# Side-chain swaps in an antibody Fv against a sea urchin lipocalin-type protein

The surface covered by the binder consists of loops and strands in the C-terminal part of the target, together with a helical stretch near its N-terminus. The target is a lipocalin/cytosolic fatty-acid binding domain-containing protein from Euechinoidea, and the sequence may represent a single domain. The binder is an antibody Fv of 223 residues. All structures and binding effects described here are computed, not measured in a laboratory.

Target: MVSVDLSGSWKLVSSENLDKFLKACGVGLVHRTMACKVNPTVDIKQDGGGTFEIATRTPLNKQEMRFKVDEVFKGNIPWEKSDREMKASWEDEKLVIRMMDDVDGSEPVFARYIDGEQLVLAQSKKGVESKRYFQRITQTKERNQ

Starting design: VH: QVQLLESGAELARPGASVKLSCKASGYTSTDQGTQWVRQRPGQGLEWIGAIREDNGKKRYSQKFKGKATLTADTSSSTASMQLSSLASEDSAVYYCARRKFYLYYWGQGTSVTVSS VL: DIQMTQSPSSLSASLGGKVTITCKANQDISDDVAWYQHKPGKGPRLLIYYTSIRLSGISSRFSGSGSGRDYSFSISNLEPEDAATYYCLQFKTPPYTFGGGTKLEIK

Co-folded model of the target and the binder:
């Protein structure tokens, strides 16, 4: 089985259906409007053993997740205050993160994959799906040394 | 494609217990729950509860706490519901269901008849 | 618990006609409603979810709309096989609750 390499520095170039998805997640109008105007940068570190670091940066905040595929970890959903238990797995060449406390399938699902030259973040809740498209960038924060 | 096969019809006396089963086949995710719904004669559909097979976490409608007990066996892809202390009002058709987005995959229904 | 009041409880309509069924929730359910067709001896069949999204393979004769607490479901160009009982379901907050059902007869 060949795993997909998601590593790199990525900049948001477009989003589909983000407002409707966030509304389905219970996010208020003001916060949805702000989220739709922000263009995050995402840095992904991925090793051959299935360990990931994913850092998402905006002018307003920075969030980071560290996990190993198929192992439960504590992560956060950006619009929630509390951490959740999550697990990442490979599903059809997509890195899929699911909530461990999701008894009835009502919680959001996050999938990351490569489509052509872009990184795609697909987010879904109860059939309402948003896709966010990222382009690889050549400049990284390591250059600030 | 997911298919759900429910166990056969049950005839029981008041006070007895029955165990209904629901076996999934085809592609499924083990982190999705099996949910249960009933329909009493001449009445609408009622949601009973859900169980997530991979970790055994459960959620019940308050009406069915103490009446229904949900279990699952991931090795056989089978979810079960035990109905205890049966009474005539427990006579119904019982469905299992699983999500695609909403409750999408449904079993054929298991008839439970409680007669004295 | 969220209550779903479905109207009407029964109706008769002619082939080729149009019917509309409504559900009202006792609180805001944020578009989180689905519509099911149920025929005796079979499991319910999901037609529409999240207010208005029709499942792949479901005829465009079926439609849904609404917001907040008030939701509607319509069938146009009625066919004989549309005779069934129809249910709304709120799927926002457990316990998930169905409307009381609408039995549709085709004359």
């Amino acid at each position: 089985m060949v795993s997909v390499d998601l590593s790199g520095s990525w900049k948001l170039v477009s989003s589909e259906n983000l407002d409707k998805f966030l509304k389905a997640c219970g996010v208020g109008l003001v916060h949805r409007t702000m989220a739709c105007k922000v263009n995050p940068t995402v840095d992904i570190k991925q090793d051959g053993g299935g360990t990931f670091e994913i850092a998402t940066r905006t002018p307003l905040n920075k969030q980071e997740m560290r996990f190993k595929v198929d192992e439960v970890f504590k992560g956060n959903i950006p619009w929630e205050k509390s951490d959740r238990e999550m697990k990442a797995s490979w599903e059809d060449e997509k890195l899929v993160i699911r909530m461990m406390d999701d008894v009835d399938g009502s919680e959001p699902v996050f999938a990351r994959y490569i489509d052509g030259e872009q990184l795609v973040l697909a987010q879904s809740k109860k059939g309402v799906e948003s896709k966010r498209y990222f382009q690889r960038i050549t400049q990284t924060k390591e250059r600030n040394q | 494609q997911v298919q759900l096969l429910e166990s056969g019809a049950e005839l029981a006396r008041p006070g007895a217990s029955v165990k209904l089963s629901c076996k999934a086949s085809g592609y499924t995710s083990t982190d999705q729950g099996t949910q249960w719904v009933r329909q009493r004669p001449g009445q609408g559909l009622e949601w009973i509860g859900a169980i997530r097979e991979d970790n055994g976490k459960k959620r019940y409608s308050q009406k069915f706490k103490g009446k229904a007990t949900l279990t699952a066996d991931t090795s056989s892809s089978t979810a079960s519901m035990q109905l205890s202390s049966l009474a005539s009002e427990d006579s119904a058709v019982y469905y299992c269901a699983r999500r695609k987005f909403y409750l999408y995959y449904w079993g054929q229904g298991t008839s439970v008849t409680v007669s004295s | 618990d969220i209550q779903m009041t479905q109207s009407p409880s029964s109706l008769s309509a002619s082939l080729g006609g149009k019917v509309t069924i409504t559900c009202k929730a006792n609180q805001d359910i944020s578009d989180d409603v689905a519509w099911y067709q149920h025929k005796p001896g079979k499991g319910p069949r999901l037609l529409i979810y999240y207010t208005s999204i029709r499942l792949s393979g479901i005829s465009s004769r079926f439609s849904g709309s609404g917001s907040g607490r008030d939701y509607s479901f319509s069938i146009s160009n009625l066919e004989p096989e549309d005779a069934a009982t129809y249910y709304c379901l709120q799927f926002k907050t457990p316990p998930y609750t169905f409307g009381g059902g609408t039995k549709l007869e085709i004359k």

Residues are numbered sequentially along each chain, without an antibody numbering scheme, and binder residues are identified as heavy or light. Each trial makes one swap in the current lead, the best design up to that point. The first lead is the starting design, which has no reliably modelled position on the target.

## Light Y96D

The light Y96D mutant is predicted to bind less avidly than the current lead. The swap replaces an aromatic ring in CDR-L3 with a short, negatively charged side chain. Neither version docks reliably, so no particular contact can be blamed, and Tyr96 stays.

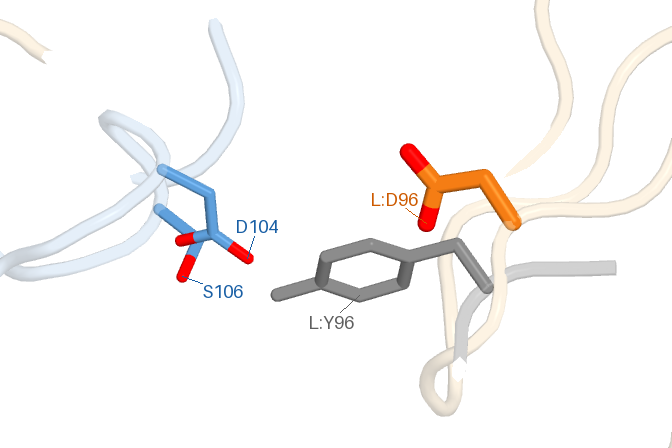
Light Y96D is shown with target Asp104 and Ser106, with the old side chain in gray, the new one in orange and target residues in blue. These views use one predicted model apiece and draw its polar contacts as dashes; the text counts only contacts that most of the models share.

## Light Y50V

With Y50V in the light chain, predicted affinity falls. Valine keeps some hydrophobic character at this CDR-L2 position but lacks the reach, flat face and hydroxyl of tyrosine. The binding mode is uncertain before and after, which leaves the cause open. The swap is dropped.

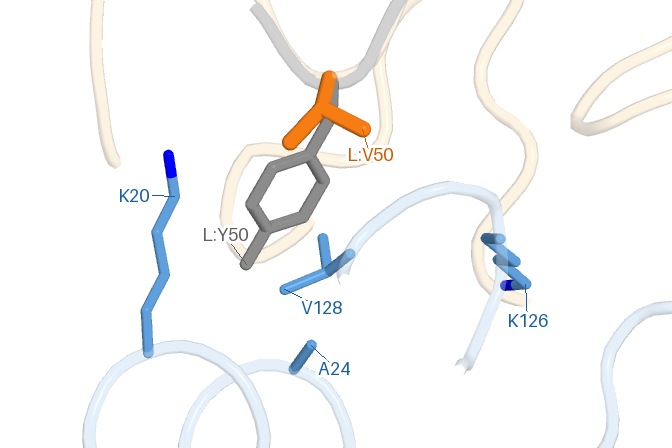
Light Y50V is shown with target Lys20, Ala24, Lys126 and Val128.

## Heavy R59N

Once heavy R59N is introduced, the modelled interaction weakens. This CDR-H2 swap trades a long, positive side chain for a short, neutral amide. The lost charge may matter, but there is no dependable complex in which to check it. Arg59 is kept.

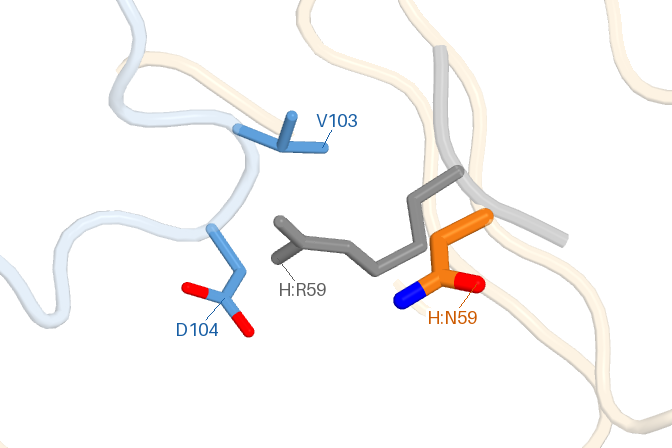
Heavy R59N is shown with target Val103 and Asp104.

## Heavy Q35H

Predicted affinity is compromised by heavy Q35H. Histidine can still form hydrogen bonds from this CDR-H1 position, although its ring is less adaptable than the glutamine side chain. The docking remains too uncertain to explain the decline, and the lead is unchanged.

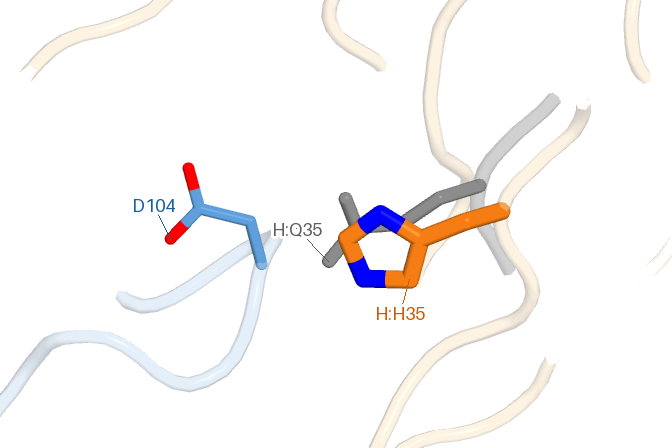
Heavy Q35H is shown with target Asp104.

## Heavy I51F

The heavy I51F mutant is expected to bind less tightly than the current lead. A branched aliphatic residue in CDR-H2 becomes a larger aromatic one. The added bulk brings no defined binding mode, so contacts offer no explanation. Ile51 remains.

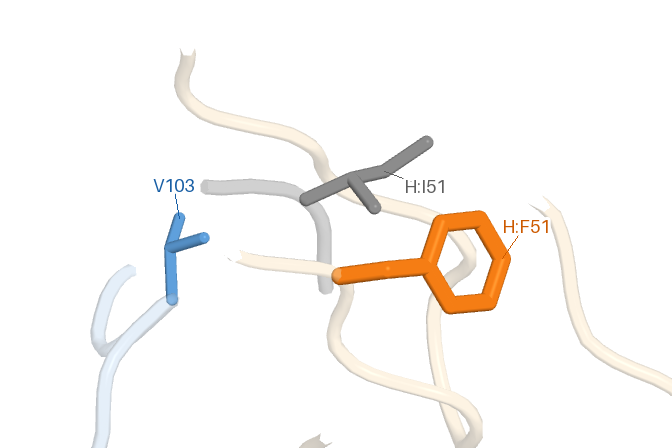
Heavy I51F is shown with target Val103.

## Heavy D54T

Putting D54T into the heavy chain lowers computed affinity. Threonine removes a negative charge from CDR-H2 while keeping the side chain small and polar. Neither design settles convincingly on the target, and the swap is discarded.

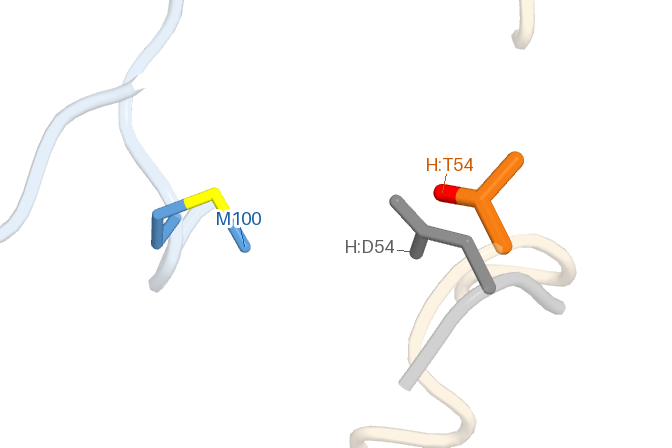
Heavy D54T is shown with target Met100.

## Light Y96L

After light Y96L is introduced, the predicted interaction weakens. The complex is again poorly defined. Since both an acidic and an aliphatic replacement fare worse than tyrosine, this CDR-L3 position may need the ring, the hydroxyl or both. Tyr96 is retained.

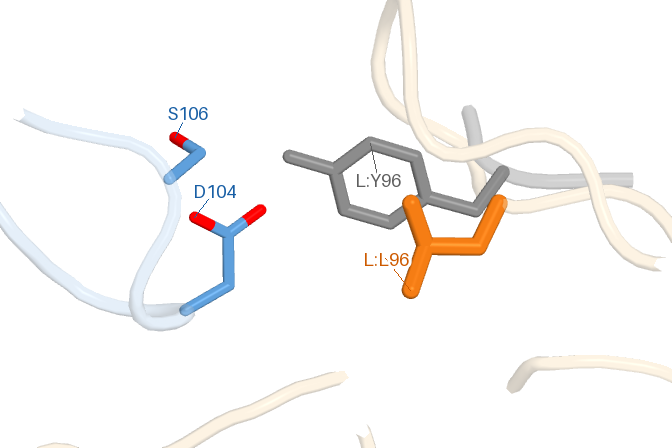
Light Y96L is shown with target Asp104 and Ser106.

## Heavy Q35Y

For heavy Q35Y, expected affinity is reduced. Tyrosine, like histidine, puts a rigid ring in place of a flexible amide. The two results suggest that this CDR-H1 site suits a slimmer side chain, though no trustworthy contacts confirm it. Gln35 stays.

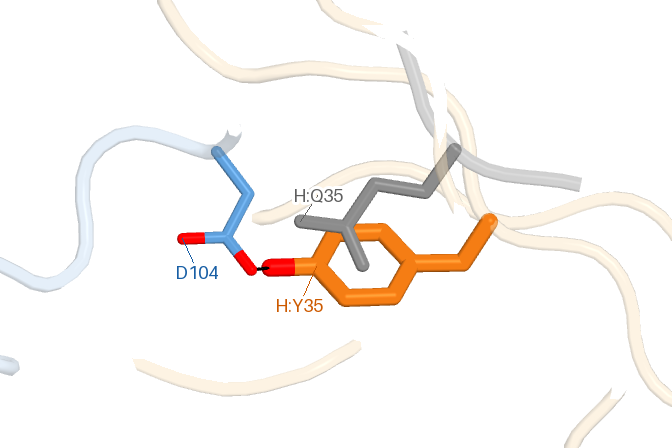
Heavy Q35Y is shown with target Asp104.

## Heavy R99H

The heavy R99H mutant should, by prediction, bind less avidly than the current lead. Histidine shortens this CDR-H3 side chain and is mostly uncharged at neutral pH. With both versions placed uncertainly, the loss cannot be traced to the interface. Arg99 is kept.

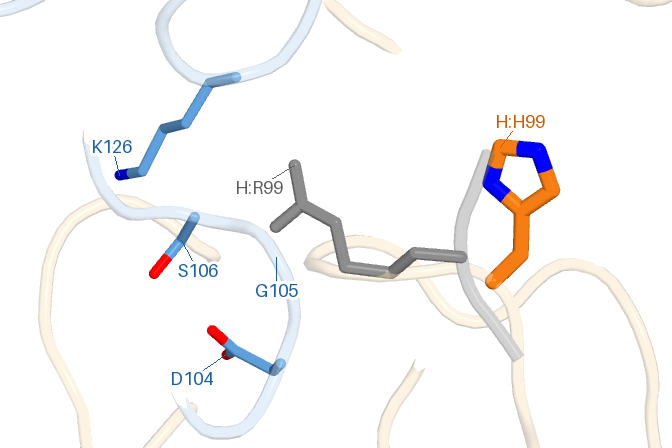
Heavy R99H is shown with target Asp104, Gly105, Ser106 and Lys126.

## Heavy D54L

When the heavy chain carries D54L, modelled affinity drops. Docking is still unresolved. Polar threonine and hydrophobic leucine both fall short of aspartate, so the carboxylate may be useful, perhaps in shaping CDR-H2 itself. The starting design remains the current lead.

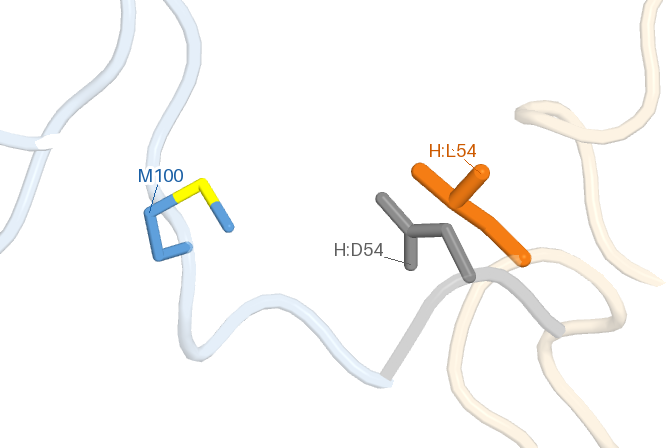
Heavy D54L is shown with target Met100.

## Heavy G33F

Once heavy G33F is introduced, the predicted interaction strengthens greatly. Glycine offers no side chain at this CDR-H1 position, and the design containing it has no reliable placement. The mutant adopts a defined binding mode, with heavy Phe33 lying against the target loop at Asp102, Val103, Asp104 and Gly105.

Although this loop is acidic, the valine and the exposed backbone around the glycine provide surface on which a flat ring can rest. The phenylalanine probably fills a gap and anchors the Fv there. G33F is carried forward in the new lead.

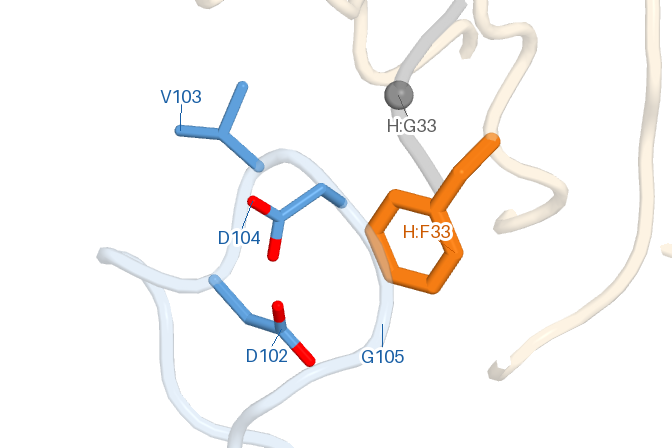
Heavy G33F is shown with target Asp102, Val103, Asp104 and Gly105.

## Heavy Y102P

Predicted affinity improves with heavy Y102P. In the current lead, this CDR-H3 tyrosine rests against target Lys126, whereas the proline makes no persistent contact with the target.

The surrounding interface shifts. Heavy Phe101 leaves target Gly127 and gains contact with target Asp104 and Gly105, while heavy Gln32 meets target Arg98. Two hydrogen bonds disappear, one from heavy Gln35 to the backbone of target Asp104 and one from the backbone of light Phe91 to target Lys126.

Proline restricts the backbone, so a plausible reading is that it reshapes CDR-H3 and directs Phe101 toward the loop already held by heavy Phe33. The benefit appears indirect. Y102P joins G33F in the current lead.

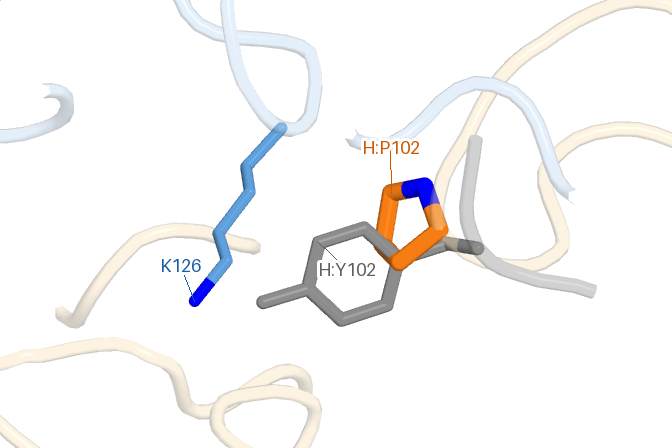
Heavy Y102P is shown with target Lys126.

## Light F91E

The light F91E mutant is expected to bind less avidly than the current lead. Phe91 in CDR-L3 lies against target Lys126. Glutamate gives up that packing and instead forms a hydrogen bond to the lysine through its own backbone. Despite the opposite charges, no salt bridge appears.

Elsewhere, light Lys92 loses its backbone hydrogen bond to target Lys126, heavy Gln32 separates from target Arg98, and heavy Phe101 separates from target Asp104. The ring probably serves better than a charge because it can cover the hydrocarbon stem of the lysine. The swap is not kept.

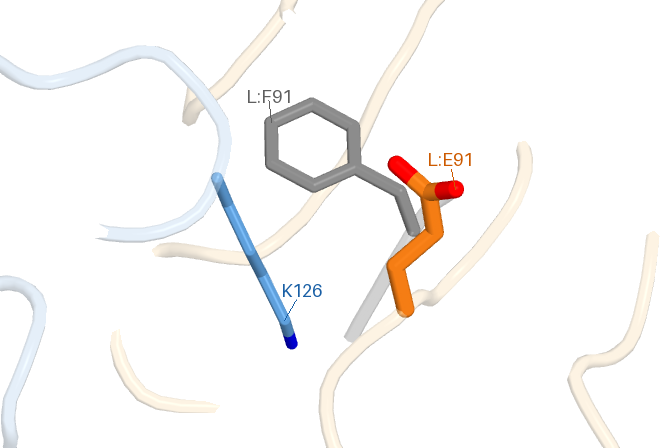
Light F91E is shown with target Lys126.

## Light F91Y

With F91Y in the light chain, computed affinity rises. Tyrosine preserves the contact that phenylalanine makes with target Lys126 and adds a hydrogen bond to it from the binder backbone.

Glutamate also forms that bond yet fares worse, which suggests that the bond pays off when the aromatic packing is kept. The new hydroxyl has no identified hydrogen-bond partner on the target, so its role is unclear. F91Y is carried forward.

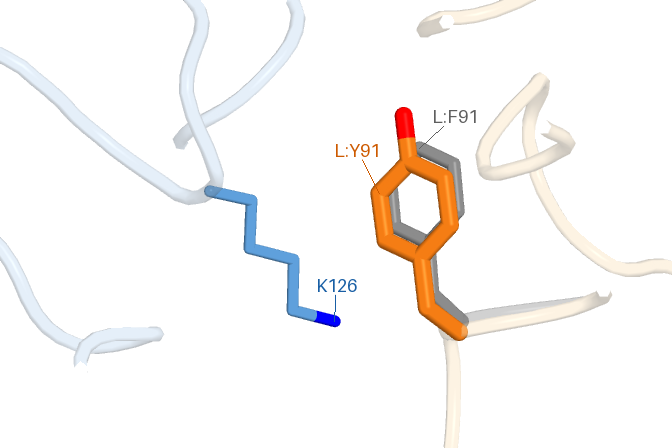
Light F91Y is shown with target Lys126.

## Heavy I51R

After heavy I51R is introduced, the predicted interaction is essentially unaltered. Isoleucine only grazes target Val103, and arginine does the same, without pairing with the nearby target aspartates. This CDR-H2 position seems to contribute little direct contact, although the earlier decline with phenylalanine, in the starting design, shows that its identity can still matter. The current lead keeps Ile51.

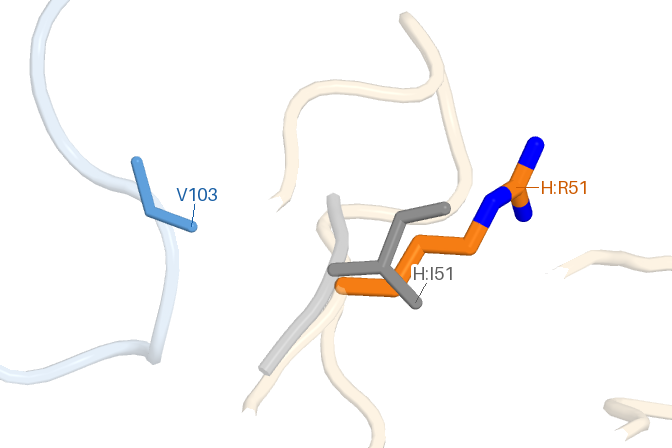
Heavy I51R is shown with target Val103.

## The final design

The best design overall combines heavy G33F/Y102P with light F91Y. It is predicted to bind far better than the starting design, and its interface is modelled with confidence.

Final design: VH: QVQLLESGAELARPGASVKLSCKASGYTSTDQFTQWVRQRPGQGLEWIGAIREDNGKKRYSQKFKGKATLTADTSSSTASMQLSSLASEDSAVYYCARRKFPLYYWGQGTSVTVSS VL: DIQMTQSPSSLSASLGGKVTITCKANQDISDDVAWYQHKPGKGPRLLIYYTSIRLSGISSRFSGSGSGRDYSFSISNLEPEDAATYYCLQYKTPPYTFGGGTKLEIK

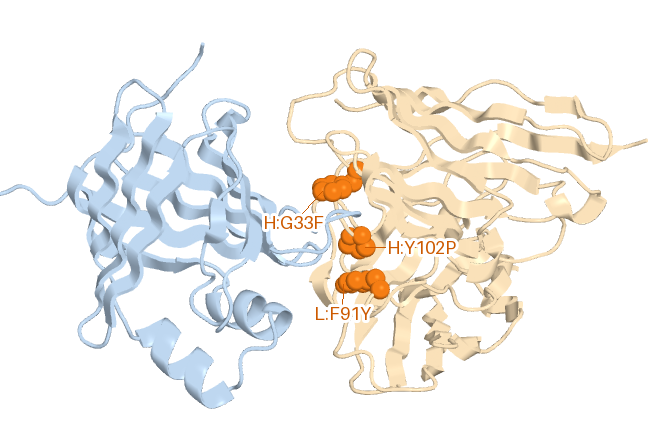
The whole final complex is shown with the target in pale blue, the binder in pale orange and the side chains that differ from the start as orange spheres.

## What the predictions favor for this target

On the target loop from Asp102 to Ser106, the predictions favor aromatic cover with polar partners around it. Heavy Phe33, the source of the largest predicted gain, shares this loop with heavy Phe101. Target Asp104 forms a salt bridge with heavy Arg59 and a hydrogen bond with light Tyr96, and it also touches heavy Gln35 and Ala50. These contacts may explain, in hindsight, why the swaps at heavy 35, heavy 59 and light 96 fare poorly. Heavy Arg52 and Lys57 add hydrogen bonds to the target backbone at Met99, Met100 and Asp102. At heavy 102, proline is preferred to tyrosine, probably for loop shape.

Target Lys126 is the other focus. It is best served by an aromatic residue at light 91, preferably tyrosine, with backbone hydrogen bonds from light 91 and 92 and a salt bridge from light Asp32. Nearby, light Tyr49 in the framework covers target Gly127 and Val128, and light Tyr50 spans target Val128, Lys20 and Ala24. Salt bridges from light Asp31 to target Lys23 and from heavy Lys100 to target Glu129 extend the interface, though no trial tests them.

The predictions disfavor leaving heavy 33 without a side chain, or trading the ring at light 91 for an acid simply because a lysine is near. On the less certain evidence of poorly docked designs, they also argue against giving up the tyrosines at light 50 and 96, placing rings at heavy 35 or 51, and removing the charges of heavy Asp54, Arg59 or Arg99.